A phenylalanine on a strand of the target, a Mut7-C RNAse domain-containing protein from unclassified Nitrospinota, offers a binder both an aromatic ring and a backbone open to hydrogen bonding. The binder here is a 119-residue nanobody. All structures are modelled, and the binding outcomes drawn from them are predictions, not measurements.

Target: MKFIVDLTMGRLAKWLRIAGYDTVFYNSANLDKLIEIASKEGRMILTRNSGFIKKKKKTFEEKGIPFLLLTSDRVEDQLKGVAANFKLNLKGNPFTLCIDCNKPLVKISKEDVAGKVPEFVYQNYNEFVQCSNCKKIFWGGTHKERMEGIIKAVIEN

Starting nanobody: QVQLVESGGGLVQAGGSLRLSCTASGRTGTPFRNAWFRQAPGKEREFLATVFSSDSRFYYMDSVKGRFTISRDKGKNTVYLQMDSLKPEDTAVYYCTAQFEKDPSKMYWGQGTQVTVSS

Predicted starting complex, target first:
């Protein structure tokens, strides 16, 4: 399942990527182009903009891709809504996509990380992943732990 | 509460045809959109086709265009997927969905029906 989100929902895009779902953040007001990308790439449209659905109804119908209107401004509620409505498995492939680039993360050996992360991190963590595009290195931490807590709360509700 | 129930799945040989049905229960009026999805073993769910209530417009993904036809019988609260020229790669669980204009934040799903295409 692939997604596209509008310019107001960049945080949701990052959380969906962390959960392993390919998600484009469309950071522009051009709604016709958003619908075109969604249709061409087979992406489900996620929006809080009810006026988008109404204003672009004809264009949206011509391109015919499913969408979901999200009503909460809280990312946890948005993630719950997406997971419930699209039957997502948030535990299936977590931490397989770069949160910034939307590209695959690959395992990198601790030996290859030496000198590329802070010394405290190198000494206290043994599992590292690297973005195949931007080459940023990721490890366990507060962001991962918070996301795991959100995923657990969504699954248990 | 809306409940969707799919039927018409089964085993068919390659080149064959099946017609899937999806019947809605619970009174919410005509959906503004019905759609079909499928999920092959070990793959994510895939959008296939949609129909809109207001303009009778249809949209198909390229993988099924020309082979699959979505239609609706408003009098029976039923949406159909006619599947022709079936291929082994069409083997999947097929799901119908509905969205209603008064609640565009809610997408309703059926439980799915199995389609198996043998070579």
């Amino acid at each position: 399942m692939k997604f596209i989100v509008d310019l107001t929902m960049g945080r949701l895009a990052k959380w969906l990527r962390i959960a392993g779902y390919d998600t484009v953040f469309y950071n522009s007001a051009n709604l016709d182009k958003l619908i075109e990308i969604a249709s061409k790439e087979g992406r489900m449209i996620l929006t809080r903009n009810s006026g988008f659905i109404k204003k672009k109804k004809k264009t949206f119908e011509e391109k015919g891709i499913p969408f979901l209107l999200l009503t909460s401004d809280r990312v946890e509620d948005q993630l719950k809504g997406v997971a419930a409505n699209f039957k997502l498995n948030l535990k299936g492939n977590p931490f397989t996509l770069c949160i910034d680039c939307n590209k695959p993360l690959v395992k990198i050996s601790k030996e290859d990380v030496a000198g590329k992360v802070p010394e405290f991190v190198y000494q206290n963590y043994n599992e590292f992943v690297q973005c195949s595009n931007c080459k940023k290195i990721f490890w366990g931490g507060t962001h991962k732990e918070r996301m795991e807590g959100i995923i657990k709360a969504v699954i248990e509700n | 509460q809306v409940q969707l129930v799919e039927s018409g799945g089964g085993l068919v040989q390659a080149g064959g045809s099946l017609r899937l049905s999806c019947t809605a229960s619970g009174r919410t009026g005509t959906p503004f959109r019905n759609a079909w999805f499928r999920q092959a073993p070990g793959k994510e769910r895939e959008f296939l086709a949609t129909v809109f209530s207001s303009d009778s417009r249809f949209y198909y993904m390229d993988s099924v265009k020309g082979r699959f036809t979505i239609s609706r019988d408003k009098g029976k609260n039923t949406v159909y997927l006619q599947m022709d020229s079936l291929k082994p790669e069409d083997t999947a669980v097929y799901y119908c969905t509905a969205q209603f204009e008064k609640d565009p934040s809610k997408m309703y799903w059926g439980q799915g029906t199995q389609v198996t295409v043998s070579s």

Numbering is sequential along each chain, not by an antibody scheme, and all mutations are in the binder. That phenylalanine, target F67, meets CDR1 and CDR3, while CDR2 faces target E61 to G64 and the framework covers target M44, P66 and F86. The starting nanobody is the first working design.

Logged D55->H in CDR2, where the aspartate sits near target E61. Predicted affinity: improved. The histidine makes no lasting contact, so the gain likely comes from ending the repulsion between two acids. The working design takes H55.

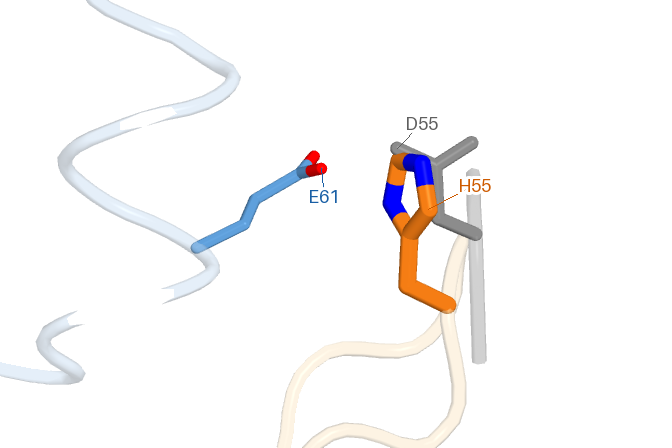
D55->H beside target E61, with the old side chain gray, the new one orange and the target blue. These views use one predicted model apiece and draw its polar contacts as dashes; the discussion ignores those that don't recur across predictions.

The next variant pairs E101->F with S105->D in CDR3, where E101 forms a salt bridge with target K57 and S105 rests on target L69. Seemingly, its predicted affinity is lower than the working design's. F101 lies against target I53 and K57, and D105 stays on L69. The new packing may not repay the lost charge pair, though neither mutation is isolated.

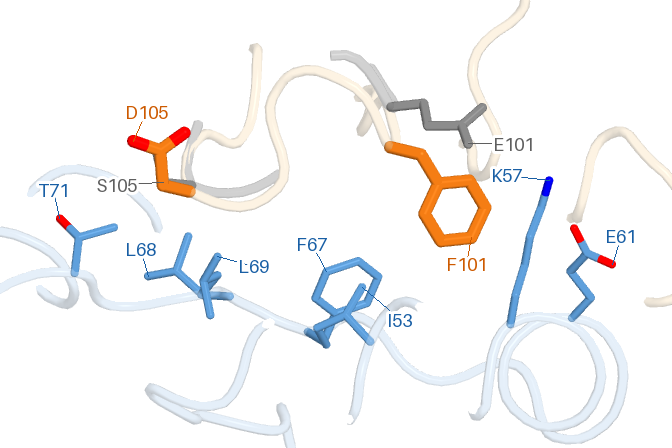
E101->F and S105->D with target I53, K57, F67 and L69.

F52->T changes a CDR2 ring lying across target F60, E61 and G64, while E101->D shortens the acid paired with target K57. Applied to the working design, the pair is predicted to favor binding. T52 hydrogen-bonds to the target E61 backbone, D101 keeps the salt bridge, and binder R33 and T50 gain bonds to the target G64 backbone. A smaller residue at 52 plausibly lets the loop settle closer. Both mutations carry forward.

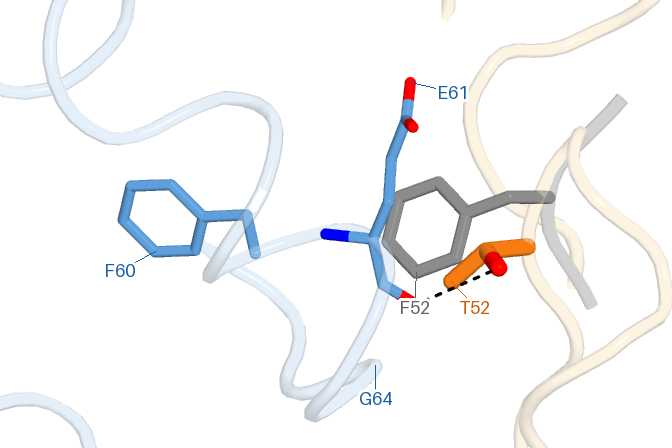
F52->T with target F60, E61 and G64.

Logged T52->S and, in CDR3, Q99->Y; the old residues bond to the backbone of target E61 and F67, respectively. Predicted affinity: worsened. Y99 keeps its bond and S52 does not, while binder F32 loses target K57, E61 and F67. The bulky tyrosine may be displacing F32.

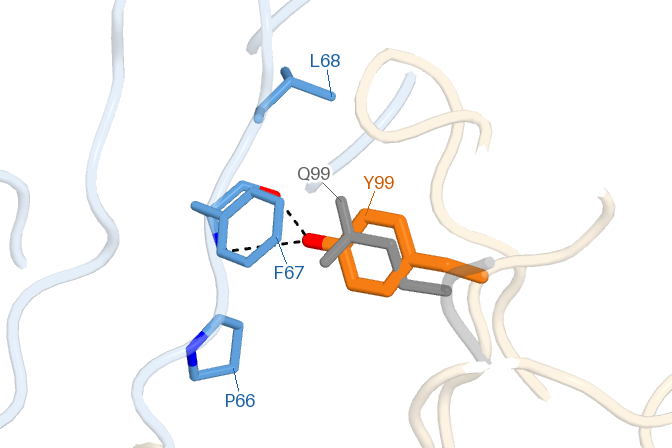
Q99->Y with target P66, F67 and L68.

D101->A and S105->D alter the partners of target K57 and L69. This variant's computed affinity appears far lower than the working design's. A101 has no stable contact, and D105 only grazes target L68, L69 and N85. Losing the salt bridge and placing a charge beside leucines could both contribute.

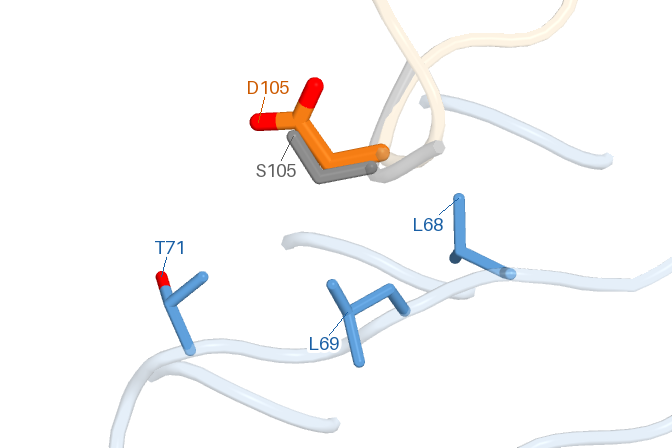
S105->D with target L68, L69 and T71.

T50->A changes a CDR2 residue bonded to the target G64 backbone, alongside D101->S and S105->I opposite target K57 and L69. Applied together, they strongly disfavor modelled binding. A50 touches G64 without the bond, S101 scarcely reaches K57, and I105 rests on L69. The two lost polar interactions are the likeliest cost.

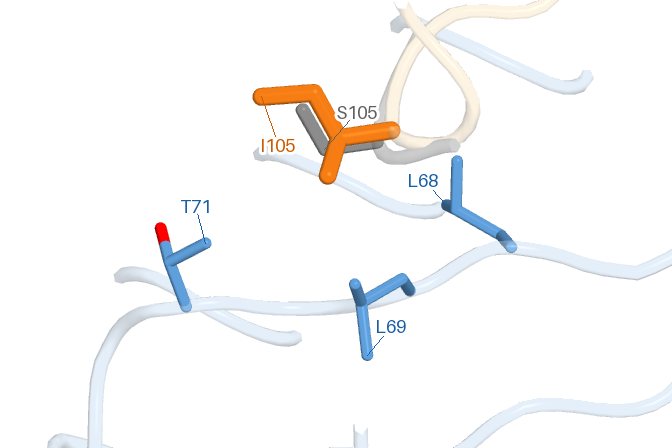
S105->I with target L68, L69 and T71.

Logged S53->A and S54->G in CDR2, where S53 brushes target E61 and S54 has no regular partner. Predicted affinity: roughly maintained. Neither replacement engages the target, though binder H55 now meets target E61. These side chains seem to contribute little here, and the working design is unchanged.

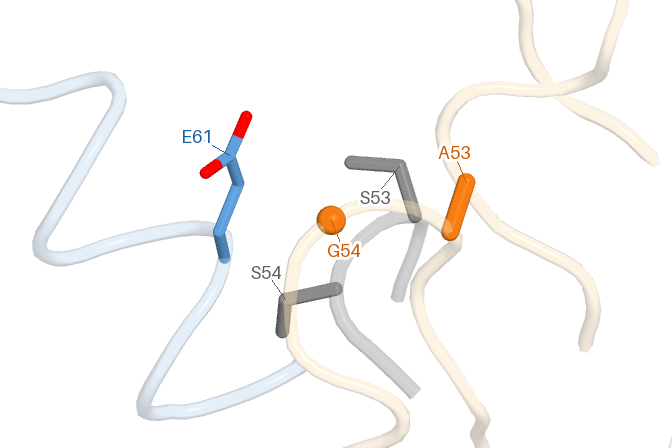
S53->A and S54->G near target E61.

T52->W replaces the threonine bonded to target E61, and M107->L a CDR3 residue that leans on target F86 and bonds through its backbone to target N85. Seemingly, predicted affinity falls below the working design's. L107 keeps both contacts. W52 retains the bond and spreads onto target F60 and G64, but binder T50 loses its bond to G64, which suggests crowding.

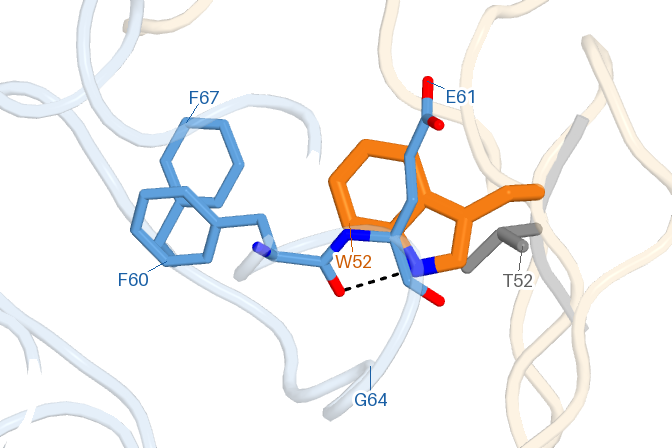
T52->W with target F60, E61, G64 and F67.

F32->W enlarges the CDR1 ring set among target K57, E61 and F67, and T50->K replaces the threonine bonded to target G64. In the working design, the pair is predicted to disfavor binding heavily. The nanobody can no longer be placed reliably, so no contacts are available to explain why.

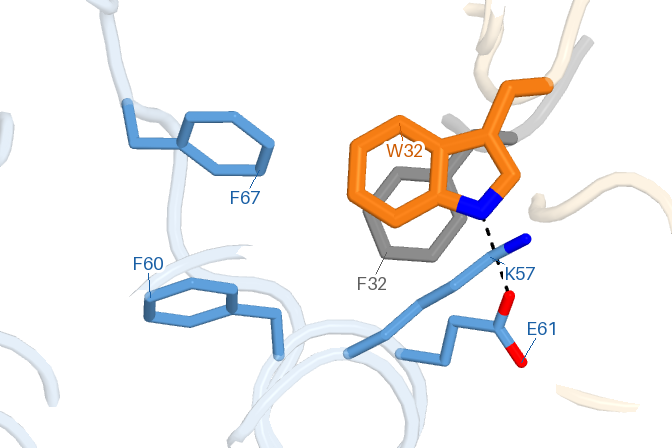
F32->W with target K57, F60, E61 and F67.

Logged K106->T and M107->L in CDR3, where K106 skims target L68 and N85, and M107 engages target N85 and F86. Predicted affinity: improved. Both positions keep their contacts, while binder S105 trades packing on target L69 for a bond to its backbone. The loop may sit better, but the contacts do not clearly explain the gain. Both mutations join the working design.

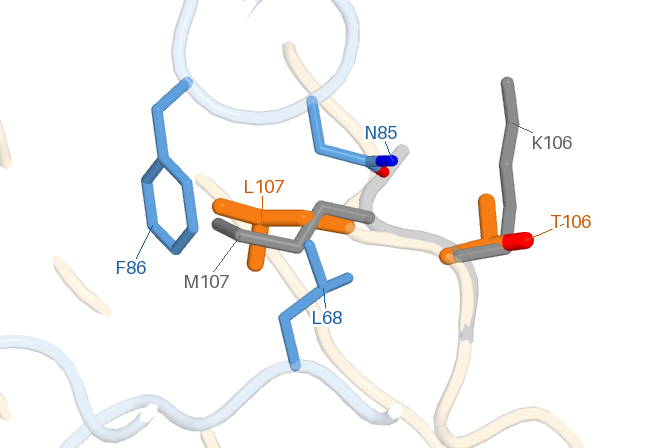
K106->T and M107->L with target L68, N85 and F86.

R33->H comes with K102->D and S105->T. In CDR1, R33 bonds to the backbone of target F60, G64 and I65 and lies along G64 to F67; in CDR3, K102 has no steady partner and S105 bonds to target L69. The variant's modelled affinity seems higher than the working design's. H33 keeps the bond to target I65 and touches I65 and P66, T105 sits against L69, and D102 stays free. Binder F32, F37 and F58 gain target I53, P66 and S39, respectively, so better packing nearby may outweigh the lost bonds. All three carry forward.

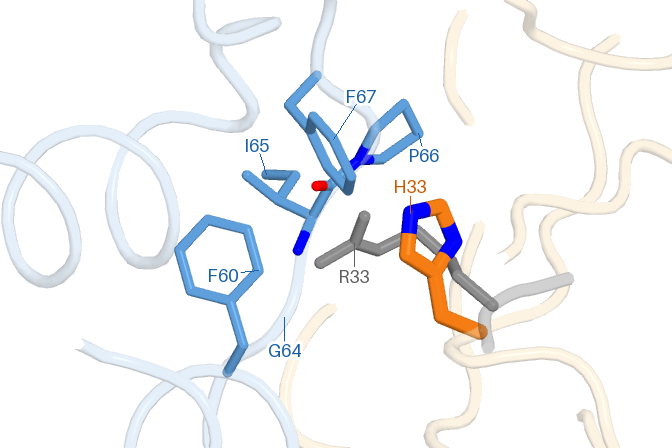
R33->H with target F60, G64, I65, P66 and F67.

T52->H and L107->H change the residues resting on target E61 and F86. Applied to the working design, they sharply disfavor predicted binding. H52 loses the bond to E61, whereas H107 keeps its contacts and adds target L68 and a bond to the F67 backbone. Those additions may not offset the lost bond and a polar ring in a hydrophobic spot.

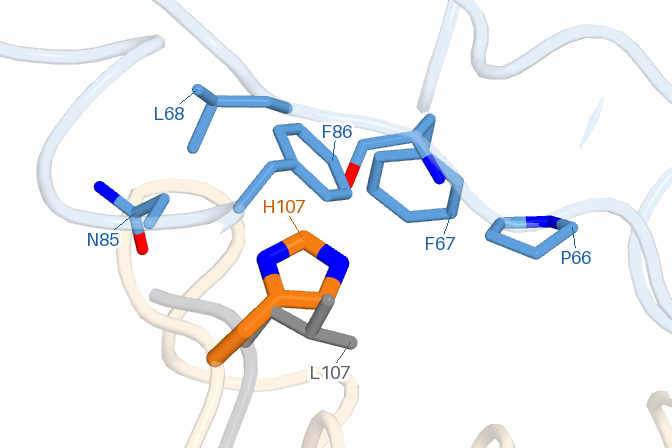
L107->H with target F67, L68, N85 and F86.

Logged T52->S and S56->N, at CDR2 residues bonded to the backbone of target E61 and E62. Predicted affinity: about the same. Both bonds survive, suggesting that serine can supply the hydroxyl at 52. Neither mutation is adopted.

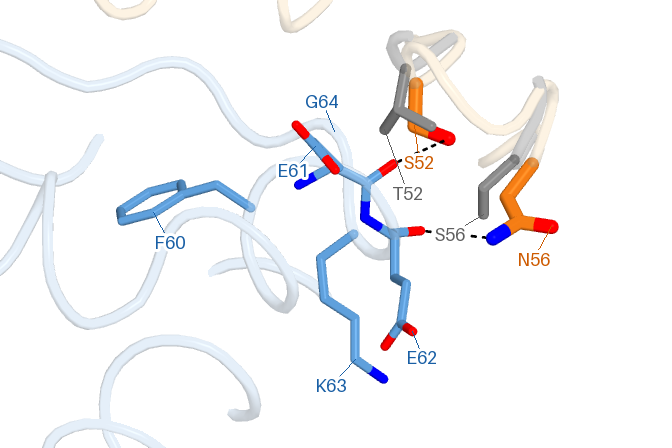
T52->S and S56->N with target E61, E62 and K63.

F32->L, F58->T and P104->L span all three CDRs. F32 nestles among target I53, K57, F60, E61 and F67; F58 covers target S39, K63 and G64; P104 lies on target F67 and L69, pairing backbones with L69. Seemingly, computed affinity is lower than the working design's. L32 retains only F67, T58 disengages, and L104 adds I53. The loss of aromatic packing at 32 is a plausible cause.

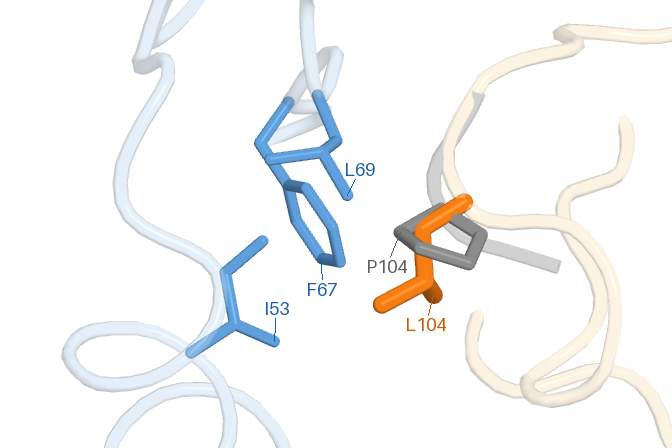
P104->L with target I53, F67 and L69.

F32->Y and P104->I revisit those two sites around target F67, joined by Y59->F in CDR2, which touches target G42. Together they are predicted to disfavor binding strongly. Y32 bonds to the backbone of target K57 and E61 but leaves I53 and F60; F59 adds target S39, I104 adds target I53, and binder S56 loses target E62. The added hydroxyl may shift the ring at 32, though its effect is not isolated.

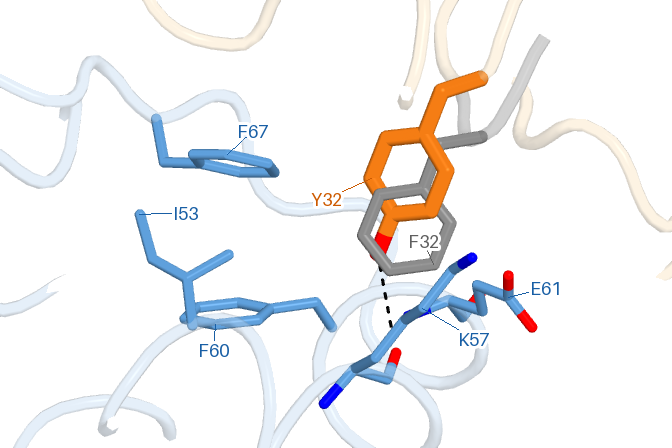
F32->Y with target I53, K57, F60, E61 and F67.

Logged F58->T alone, at the ring covering target S39, K63 and G64. Predicted affinity: essentially maintained. T58 still touches K63 and forms hydrogen bonds with S39 and G64, which probably compensate for the ring. The working design keeps F58.

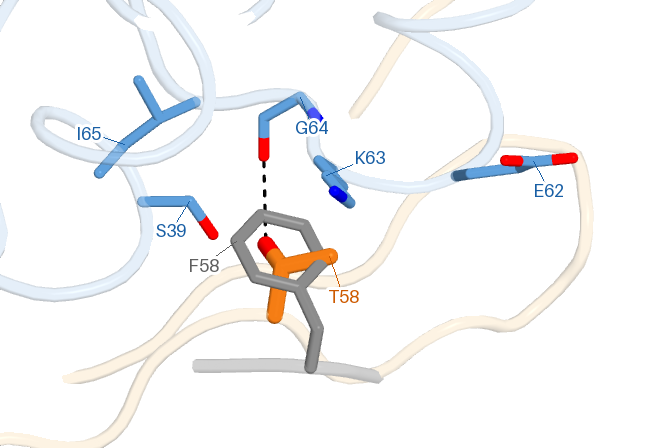
F58->T with target S39, K63 and G64.

T52->I puts a hydrocarbon side chain where threonine bonds to the target E61 backbone. Predicted affinity appears far lower than the working design's. I52 touches target E61 and G64 without that bond, and binder S56 loses target E62. This single mutation suggests that CDR2 depends on a small, polar residue here.

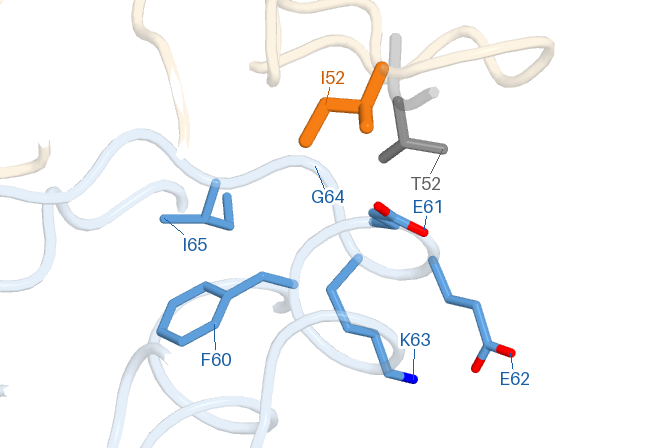
T52->I with target F60, E61, E62 and G64.

T52->K and F58->W enlarge the residues facing target E61 and target S39, K63 and G64. Applied to the working design, they disfavor modelled binding. Neither holds a contact, and binder S54 loses its bond to target E61. Lysine finds no salt bridge despite the nearby acids, and both replacements may be too large.

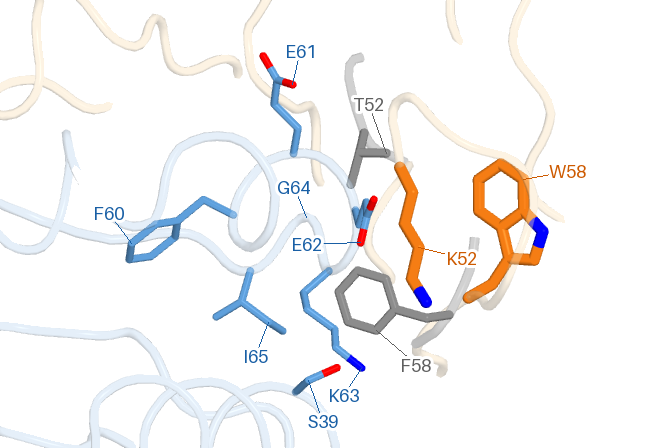
T52->K and F58->W with target S39, E61, K63 and G64.

The best design carries R33->H, F52->T, D55->H, E101->D, K102->D, S105->T, K106->T and M107->L. It is predicted to bind far better than the starting nanobody, with a confidently modelled interface.

Final sequence: QVQLVESGGGLVQAGGSLRLSCTASGRTGTPFHNAWFRQAPGKEREFLATVTSSHSRFYYMDSVKGRFTISRDKGKNTVYLQMDSLKPEDTAVYYCTAQFDDDPTTLYWGQGTQVTVSS

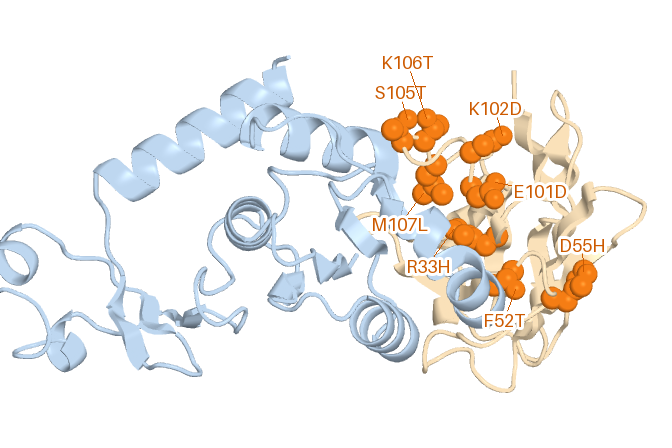
The final complex, with the target pale blue, the binder pale orange and side chains that differ from the start as orange spheres.

The predictions favor a binder that satisfies the target's exposed backbone and covers the hydrophobic surface around target F67. Binder H33, Q99 and P104 bond to the backbone of target I65, F67 and L69, while T52, S54 and S56 do so at target E61 and E62. The clearest preference is for a small, hydroxyl-bearing residue at binder position 52. Evidence from combined mutations also supports phenylalanine at 32, an acid at 101 facing target K57, and leucine at 107 against target F86. Framework F37, F47 and W109 supply further packing, though their alternatives are untested, and position 58 accepts phenylalanine or threonine.

The predictions argue against an acid at binder position 55, near target E61, and against bulky or purely hydrophobic residues at 52. Less directly, they also discourage an acid at 105, beside target L69, and trading the salt bridge at 101 for extra packing.